The target is a ricin-type beta-trefoil lectin domain protein from Streptomyces.

Target sequence: MNRKRNAVAGMVTSALAVGLAVTGPASTAHAEPGGRWYIVNQANGKCIQGNGYNKNLTLGTCRKRDAFHWNNYGSAKYTNYSTGTAPFGMACLAGNGRNKPVSLKRCDGGAGTAGWGIASLNNGAKTPIANAANCGYLQAVSATALKCGKRPANRKTMTWIIKYSL

Starting minibinder sequence: MIKKFIMENKDNIFIFIFDDEGRSFELKIRRKKPKEEADEDEEMLIEIAEDLKEALGLDKEVKVKIEDL

Predicted starting complex, target first:
């Protein structure tokens, strides 16, 4: 780190963040082991829900359950607790190409799991979630469905709110 | 503060670097093949970089710079 950081906004450490999930100096909420947060759509207030390996993600009413809990995996990957650690390790957000649904794949080696850009993981942060190398912008298409694709006309559908659980 | 975002696909490594005190925001591209052969939509890369800049609260006068590595 080659400058002082204001503690209000996100901060950066070195090349630690392969991918876009870079935090500033010592924001502990981004890196906490066992951290759990919701990803809330600004347009409809629904949370991203994991549904198991190789299943499409959905949107639903936010619930304090593993299916709705996310954490930073590292290397611009984001894990969902719906699969726990079995059988092939943690599951991560995965793009499946432009204008396609998104799913969960193994964090280690799963196609489409790397390269997710999020501007901040602070509680209450509003940010796009995007994978320029795979699919584009994560966005709501209905109260229950999302996709990753080109920038939507209604920007609220691609704006996500990071909300810490508890 | 210097922040760095890295994205990668089969043809490119994209490095987004910003300095919210120095008022700069850069996109660096390390190509694995010539630009003319790449399948990537450069407009989408710039668009995402601008939206991430906005979400970070960076000044509107901060410019996205594209720089091949």
């Amino acid at each position: 780190m080659n400058r002082k950081r204001n503690a209000v906004a996100g901060m950066v450490t070195s090349a630690l963040a392969v991918g876009l999930a870079v935090t500033g100096p010592a924001s502990t909420a981004h890196a906490e082991p066992g951290g759990r947060w919701y990803i809330v759509n600004q347009a409809n207030g629904k949370c991203i829900q994991g549904n198991g390996y190789n299943k499409n993600l959905t949107l639903g009413t936010c619930r304090k359950r593993d299916a709705f809990h996310w954490n930073n995996y590292g290397s611009a990957k984001y894990t969902n607790y719906s699969t726990g650690t079995a059988p092939f390790g943690m599951a991560c957000l995965a793009g499946n190409g432009r204008n396609k649904p998104v799913s969960l794949k193994r964090c280690d080696g799963g196609a489409g799991t790397a390269g997710w850009g999020i501007a901040s993981l602070n509680n209450g942060a509003k940010t796009p979630i995007a994978n320029a190398a795979n699919c584009g912008y994560l966005q709501a298409v209905s109260a229950t469905a999302l996709k990753c694709g080109k920038r939507p006309a209604n920007r609220k559908t691609m704006t996500w709110i990071i909300k810490y659980s508890l | 503060m210097i922040k760095k975002f890295i994205m990668e696909n089969k043809d490119n490594i994209f490095i987004f670097i910003f300095d919210d005190e120095g008022r700069s925001f850069e996109l660096k591209i390390r190509r694995k093949k010539p630009k003319e052969e790449a399948d990537e939509d450069e407009e989408m890369l710039i668009e995402i970089a601008e939206d991430l800049k906005e979400a970070l609260g960076l000044d509107k006068e901060v410019k996205v710079k594209i720089e091949d590595l």

All structures and binding outcomes described here were predicted by a model, and experiments might show something different.

## Variant 1: L52A

The replacement L52A reduced predicted binding. In the starting design, L52 on the binder's helix rested against target I118 and A119. Alanine is probably too short to cover that nonpolar patch, although the variant could not be placed reliably on the target. The starting design remained the parent.

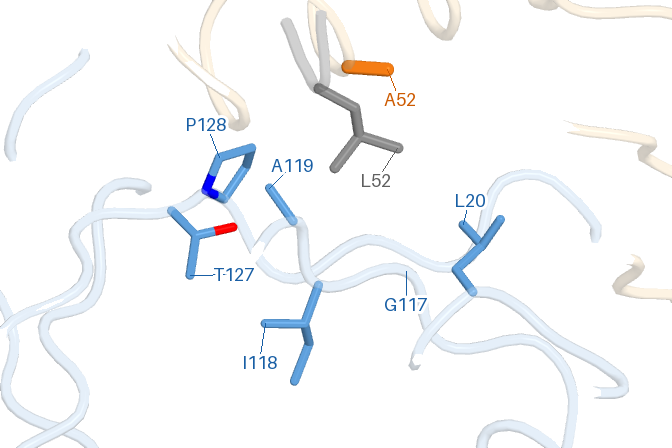
L52A overlaid on the parent's pose near target I118 and A119, with the old side chain gray, the new one orange and target residues blue. Here and below, any dashes link polar atoms that lie close in one sampled model; the text goes by what most predictions agree on, which may be fewer bonds.

## Variant 2: M44E

With M44E, predicted binding was greatly reduced. The helix residue M44 had lain against target R98, A132, C135 and G136, and no dependable complex emerged with glutamate. A nearby arginine might seem to welcome an acid, but the site probably needs methionine's flexible, nonpolar surface. Partly burying a charge also costs favorable interactions with water.

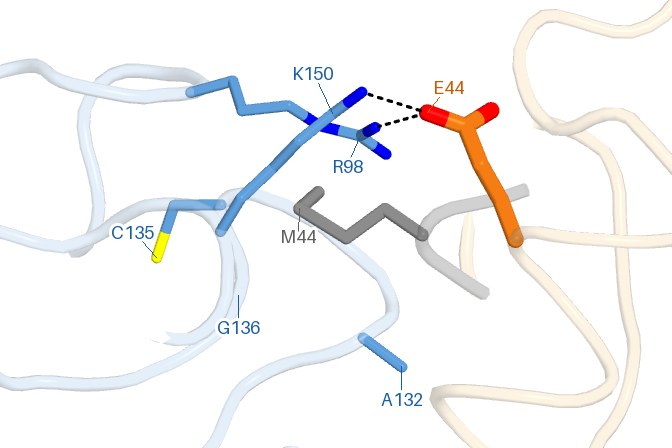
M44E beside target R98, A132, C135 and G136.

## Variant 3: D19N

D19N left predicted binding essentially unchanged. Neither aspartate nor its neutral counterpart asparagine made lasting contact with the target from this spot on the binder's second strand. The charge seemed dispensable, and the parent was retained.

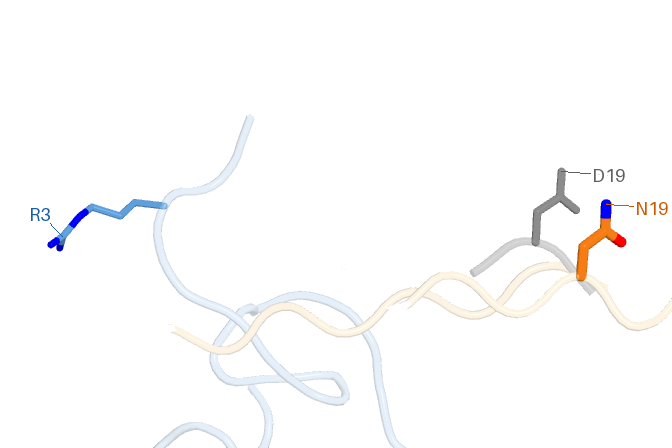
D19N with target R3.

## Variant 4: G22K

Predicted binding improved with G22K, and this variant became the parent. The binder shifted on the target, but this loop position formed no persistent contact before or after, so the contacts do not explain the gain. Lysine adds positive charge and restricts the backbone more than glycine, either of which might act indirectly.

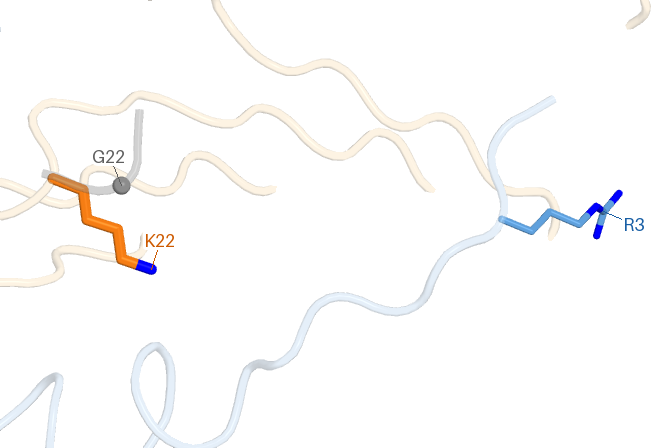
G22K with target R3.

## Variant 5: K28H/L56I/D68N

Together, K28H/L56I/D68N reduced predicted binding and were dropped. Binder positions 28 and 68, on the third and fourth strands, did not engage the target, while I56 on the helix touched target A119 as leucine had. In the shifted complex, binder M44 gained contact with target C135, and binder M7 lost target A132. No single replacement can be blamed.

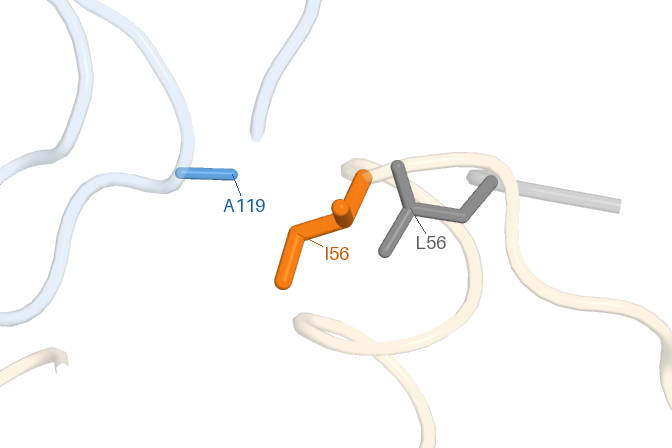
L56I beside target A119, with the parent overlaid on the new pose.

## Variant 6: K28L

Predicted binding was about the same with K28L, which was not kept. Neither side chain held onto the target from the third strand. Binder M7 again lost target A132, this time without penalty, suggesting that this loss alone did not account for the previous result.

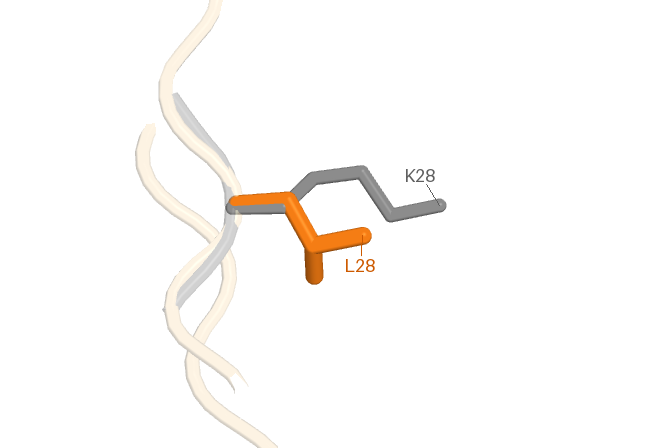
K28L with the parent overlaid on the new pose and no target residue close enough to draw.

## Variant 7: E40H

E40H improved predicted binding and joined G22K in the parent. The helix glutamate had only grazed target R98, and histidine found no regular partner. The binder moved, however, bringing its M44 against target C135. The benefit may have come from this repositioning.

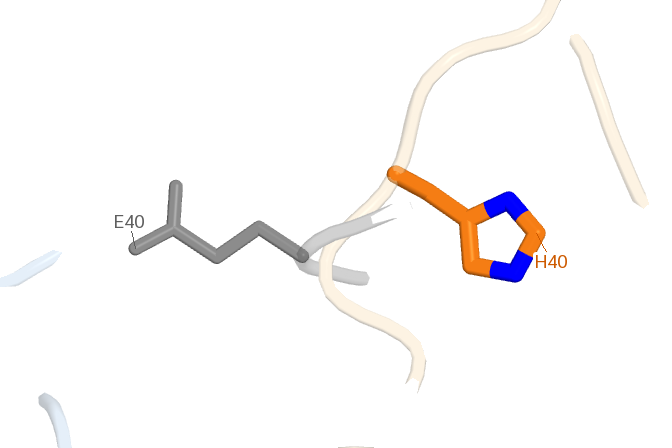
E40H with the parent overlaid on the new pose and no target residue within drawing range.

## Variant 8: F16I/D41E/D51Q

The combination F16I/D41E/D51Q sharply reduced predicted binding. In the parent, F16 on the second strand merely brushed target A132, while helix residue D41 formed a salt bridge with target R98. Binder D51 hydrogen-bonded to target Y137, touched M158 and paired with R151 and R155.

The variant had no trustworthy pose. Glutamine removes the charge facing those arginines, and glutamate lengthens the reach toward R98. Either could have hurt, as could the strand replacement.

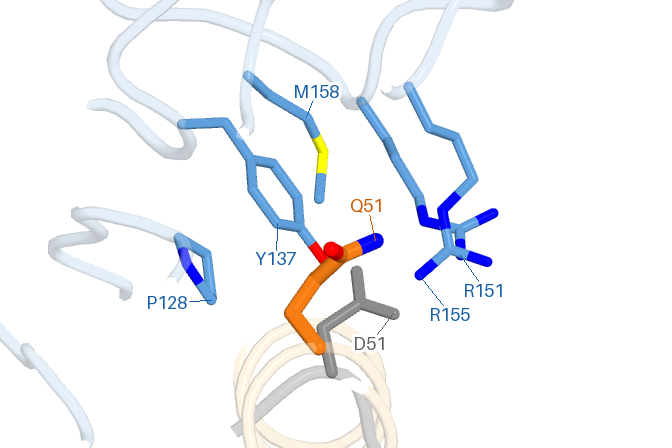
D51Q overlaid on the parent's pose among target Y137, R151, R155 and M158.

## Variant 9: L45I

L45I reduced predicted binding, leaving the parent in place. Both side chains made only glancing contact with target A132, so the interface offers little explanation. Isoleucine branches next to the backbone and generally suits a helix less well than leucine, which may have mattered here.

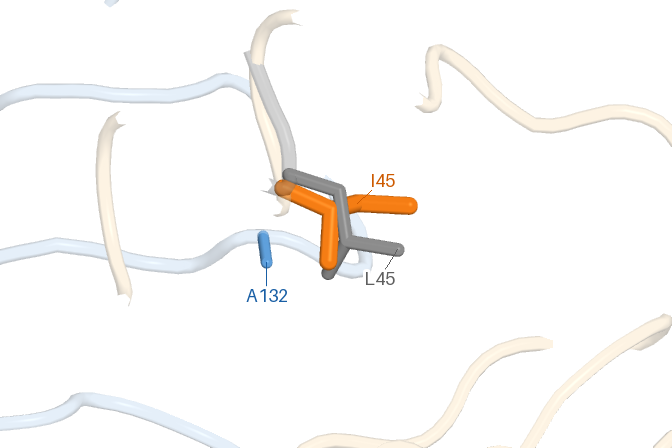
L45I next to target A132.

## Variant 10: F16K/D51T/A55E

A large reduction in predicted binding followed F16K/D51T/A55E, and no reliable complex was obtained. Threonine removed the charge that binder D51 had offered target R151 and R155. The other replacements put charges where nonpolar residues had lightly met the target: F16 at target A132, and helix residue A55 at target A119, K126, T127 and P128. Their effects cannot be separated.

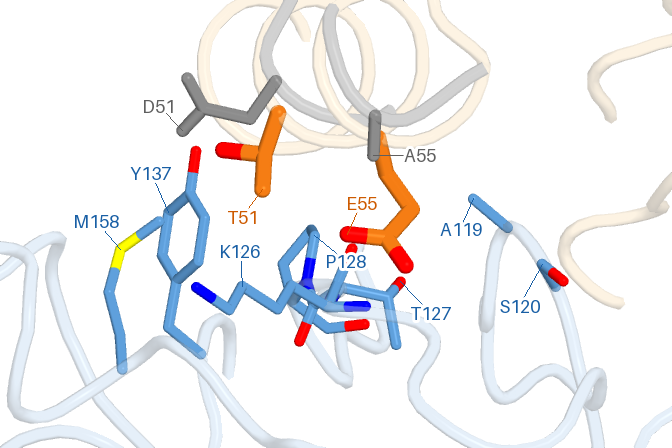
D51T/A55E overlaid on the parent's pose near target A119, K126, P128 and Y137.

## Variant 11: K3H

Predicted binding was reduced by K3H, which was discarded. On the binder's first strand, K3 had hydrogen-bonded to the backbone of target A119, whereas histidine lay against target A21. Binder F5 moved from target A119 to A76, binder L45 settled against target A132, and binder D41 lost its packing against target R98. The shorter histidine probably could not hold the parent's arrangement.

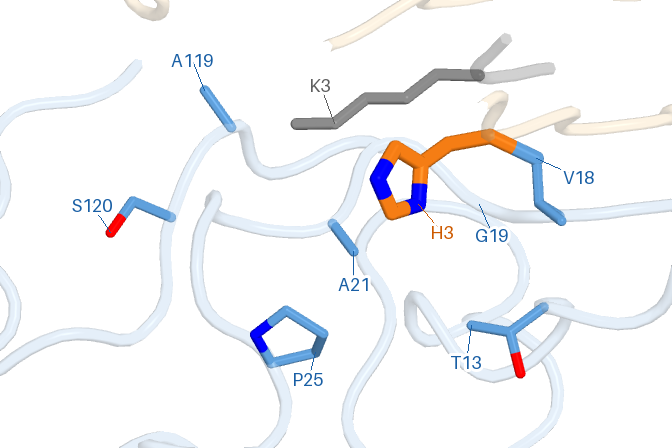
K3H with target A21, A119 and S120.

## Variant 12: M7S/H40E/L45A

M7S/H40E/L45A improved predicted binding and gave the new parent, with position 40 back to its starting glutamate. On the first strand, M7 had leaned on target G115, N131 and A132. Serine kept the G115 contact and hydrogen-bonded to N131 and the backbones of A132 and A133. A small hydroxyl side chain plausibly suits this exposed polar edge.

On the helix, E40 now formed a salt bridge with target R98, and A45 skimmed target A132 as leucine had. Binder F5 left target A119 for A76, G115 and W116, while binder K3 lost its hydrogen bond and D41 its packing against target R98. Serine's bonds are an appealing explanation, but no variant isolated them.

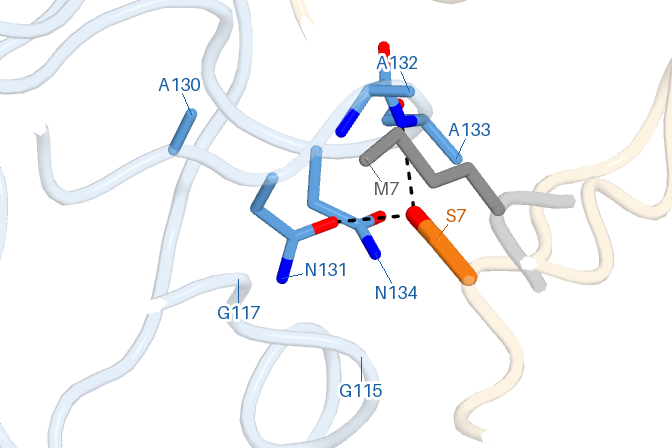
M7S among target G115, N131, A132 and A133.

## Variant 13: L52I

After L52I, predicted binding was effectively unchanged, and the parent kept leucine. Isoleucine still met target G117 and A119 but lost I118, while binder F5 slipped off target A76 and G115. Set beside L52A, this suggests that nonpolar bulk matters more here than exact shape.

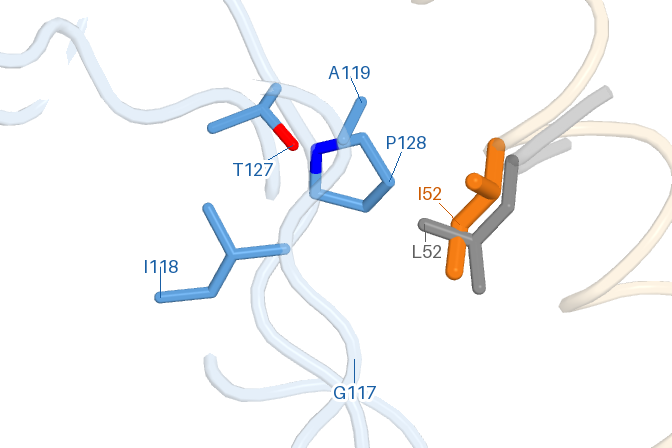
L52I beside target G117, I118 and A119.

## Variant 14: K3T/F5Y/F14I

K3T/F5Y/F14I reduced predicted binding and was not carried forward. Binder position 3 traded a faint contact with target V12 for packing against L16, and I14 on the second strand preserved phenylalanine's contacts with target A132 and A133. Binder F5 had covered target A76, G115, W116 and G117. Tyrosine kept only G117 and added a hydrogen bond to the target I118 backbone.

Binder E47 gained a salt bridge with target R151, but binder S7 lost its bonds to target N131 and A133. The losses may have outweighed the gains, though the responsible replacement is unknown.

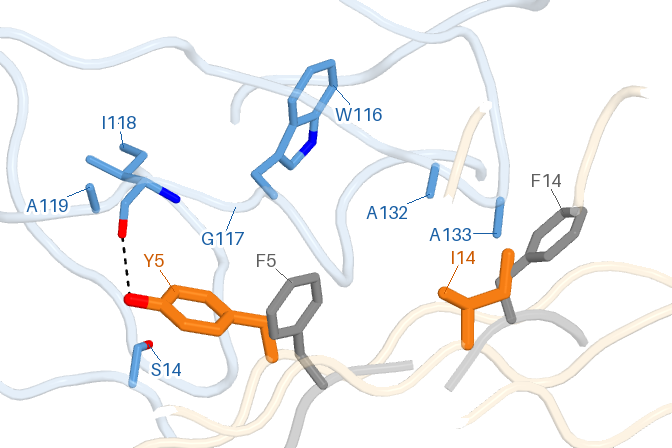
F5Y/F14I with target W116, G117, I118, A132 and A133.

## Variant 15: D51L

On its own, D51L reduced predicted binding. Leucine still lay against target Y137 but could neither hydrogen-bond to it nor form salt bridges with R151 and R155. Binder E47 picked up side-chain interactions with Y137 and R151 while losing its backbone hydrogen bond, and binder M44 and I48 lost target R98 and G136, respectively. The result points to a need for an acid at position 51, consistent with the combinations containing D51Q and D51T.

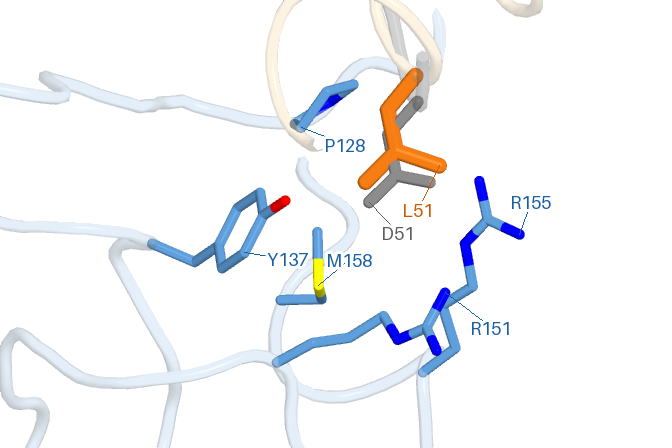
D51L among target Y137, R151 and R155.

## Variant 16: K63E

K63E made no appreciable difference to predicted binding and was not adopted. This fourth-strand position had no stable target partner with either residue, which probably explains why even a charge reversal was tolerated.

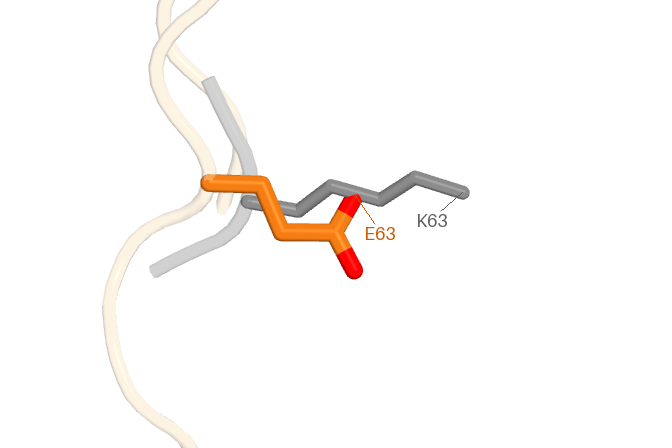
K63E, with no target residue near enough to show.

## Variant 17: E8R

With E8R, predicted binding stayed about level, and the parent stood. Glutamate on the first strand had brushed target A133 and N134, and arginine brushed only A133. Neighboring side chains on a strand point in opposite directions, so position 8 can plausibly matter little even beside the closely engaged S7.

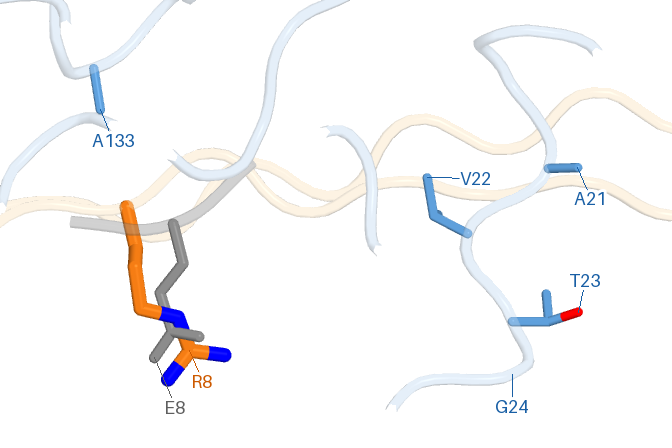
E8R with target A133 and the stretch from A21 to G24.

## Variant 18: L52D

L52D greatly reduced predicted binding. Leucine had covered target G117, I118 and A119, whereas the aspartate variant could not be positioned with confidence. A short, charged side chain probably both loses that packing and resists burial. This fits the order at position 52: leucine and isoleucine were comparable, alanine fell behind, and aspartate fell far behind its parent.

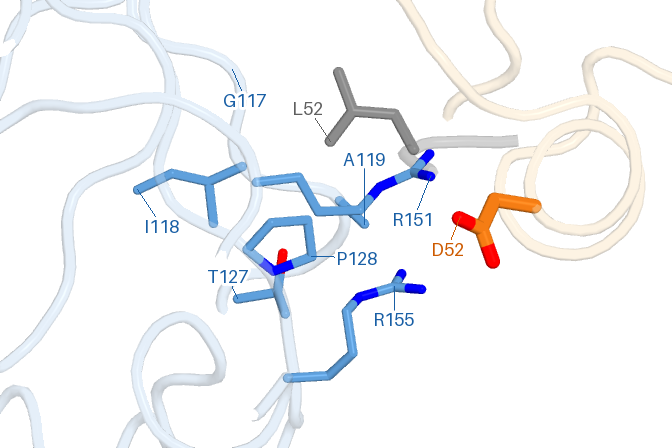
L52D overlaid on the parent's pose near target G117, I118 and A119.

The best design overall was variant 12, which differed from the start by M7S/G22K/L45A and had greatly improved predicted binding.

Final sequence: MIKKFISENKDNIFIFIFDDEKRSFELKIRRKKPKEEADEDEEMAIEIAEDLKEALGLDKEVKVKIEDL

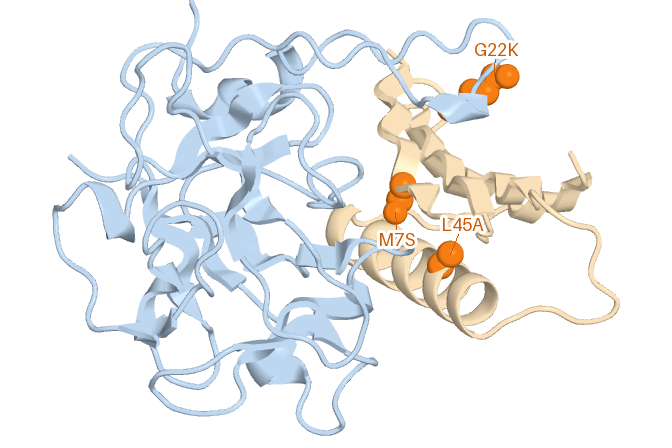
The final complex, with the target pale blue, the binder pale orange and side chains that differ from the start as orange spheres.

Against this target, the predictions favor a helix with nonpolar side chains flanked by acids. Binder M44 and I48 cover the surface around target G136 and Y137, leucine or isoleucine at 52 covers the G117 to A119 patch, and binder L56 meets its edge. Binder D51 pairs with target R151 and R155 and hydrogen-bonds to Y137. Binder E40 and D41 face target R98, although histidine also served well at 40. The case for I48 rests on its contacts alone.

On the binder's strands, the favored arrangement has F5 against target G115 to G117, a small hydrogen-bonding serine at 7 beside target N131 to A133, and F14 and F16 against target A132, though none was tested singly. Lysine at binder position 22 is favored without an evident contact. The predictions argue against an acid at 44 or 52, shrinking 52, removing the charge at 51, isoleucine at 45 and histidine at 3.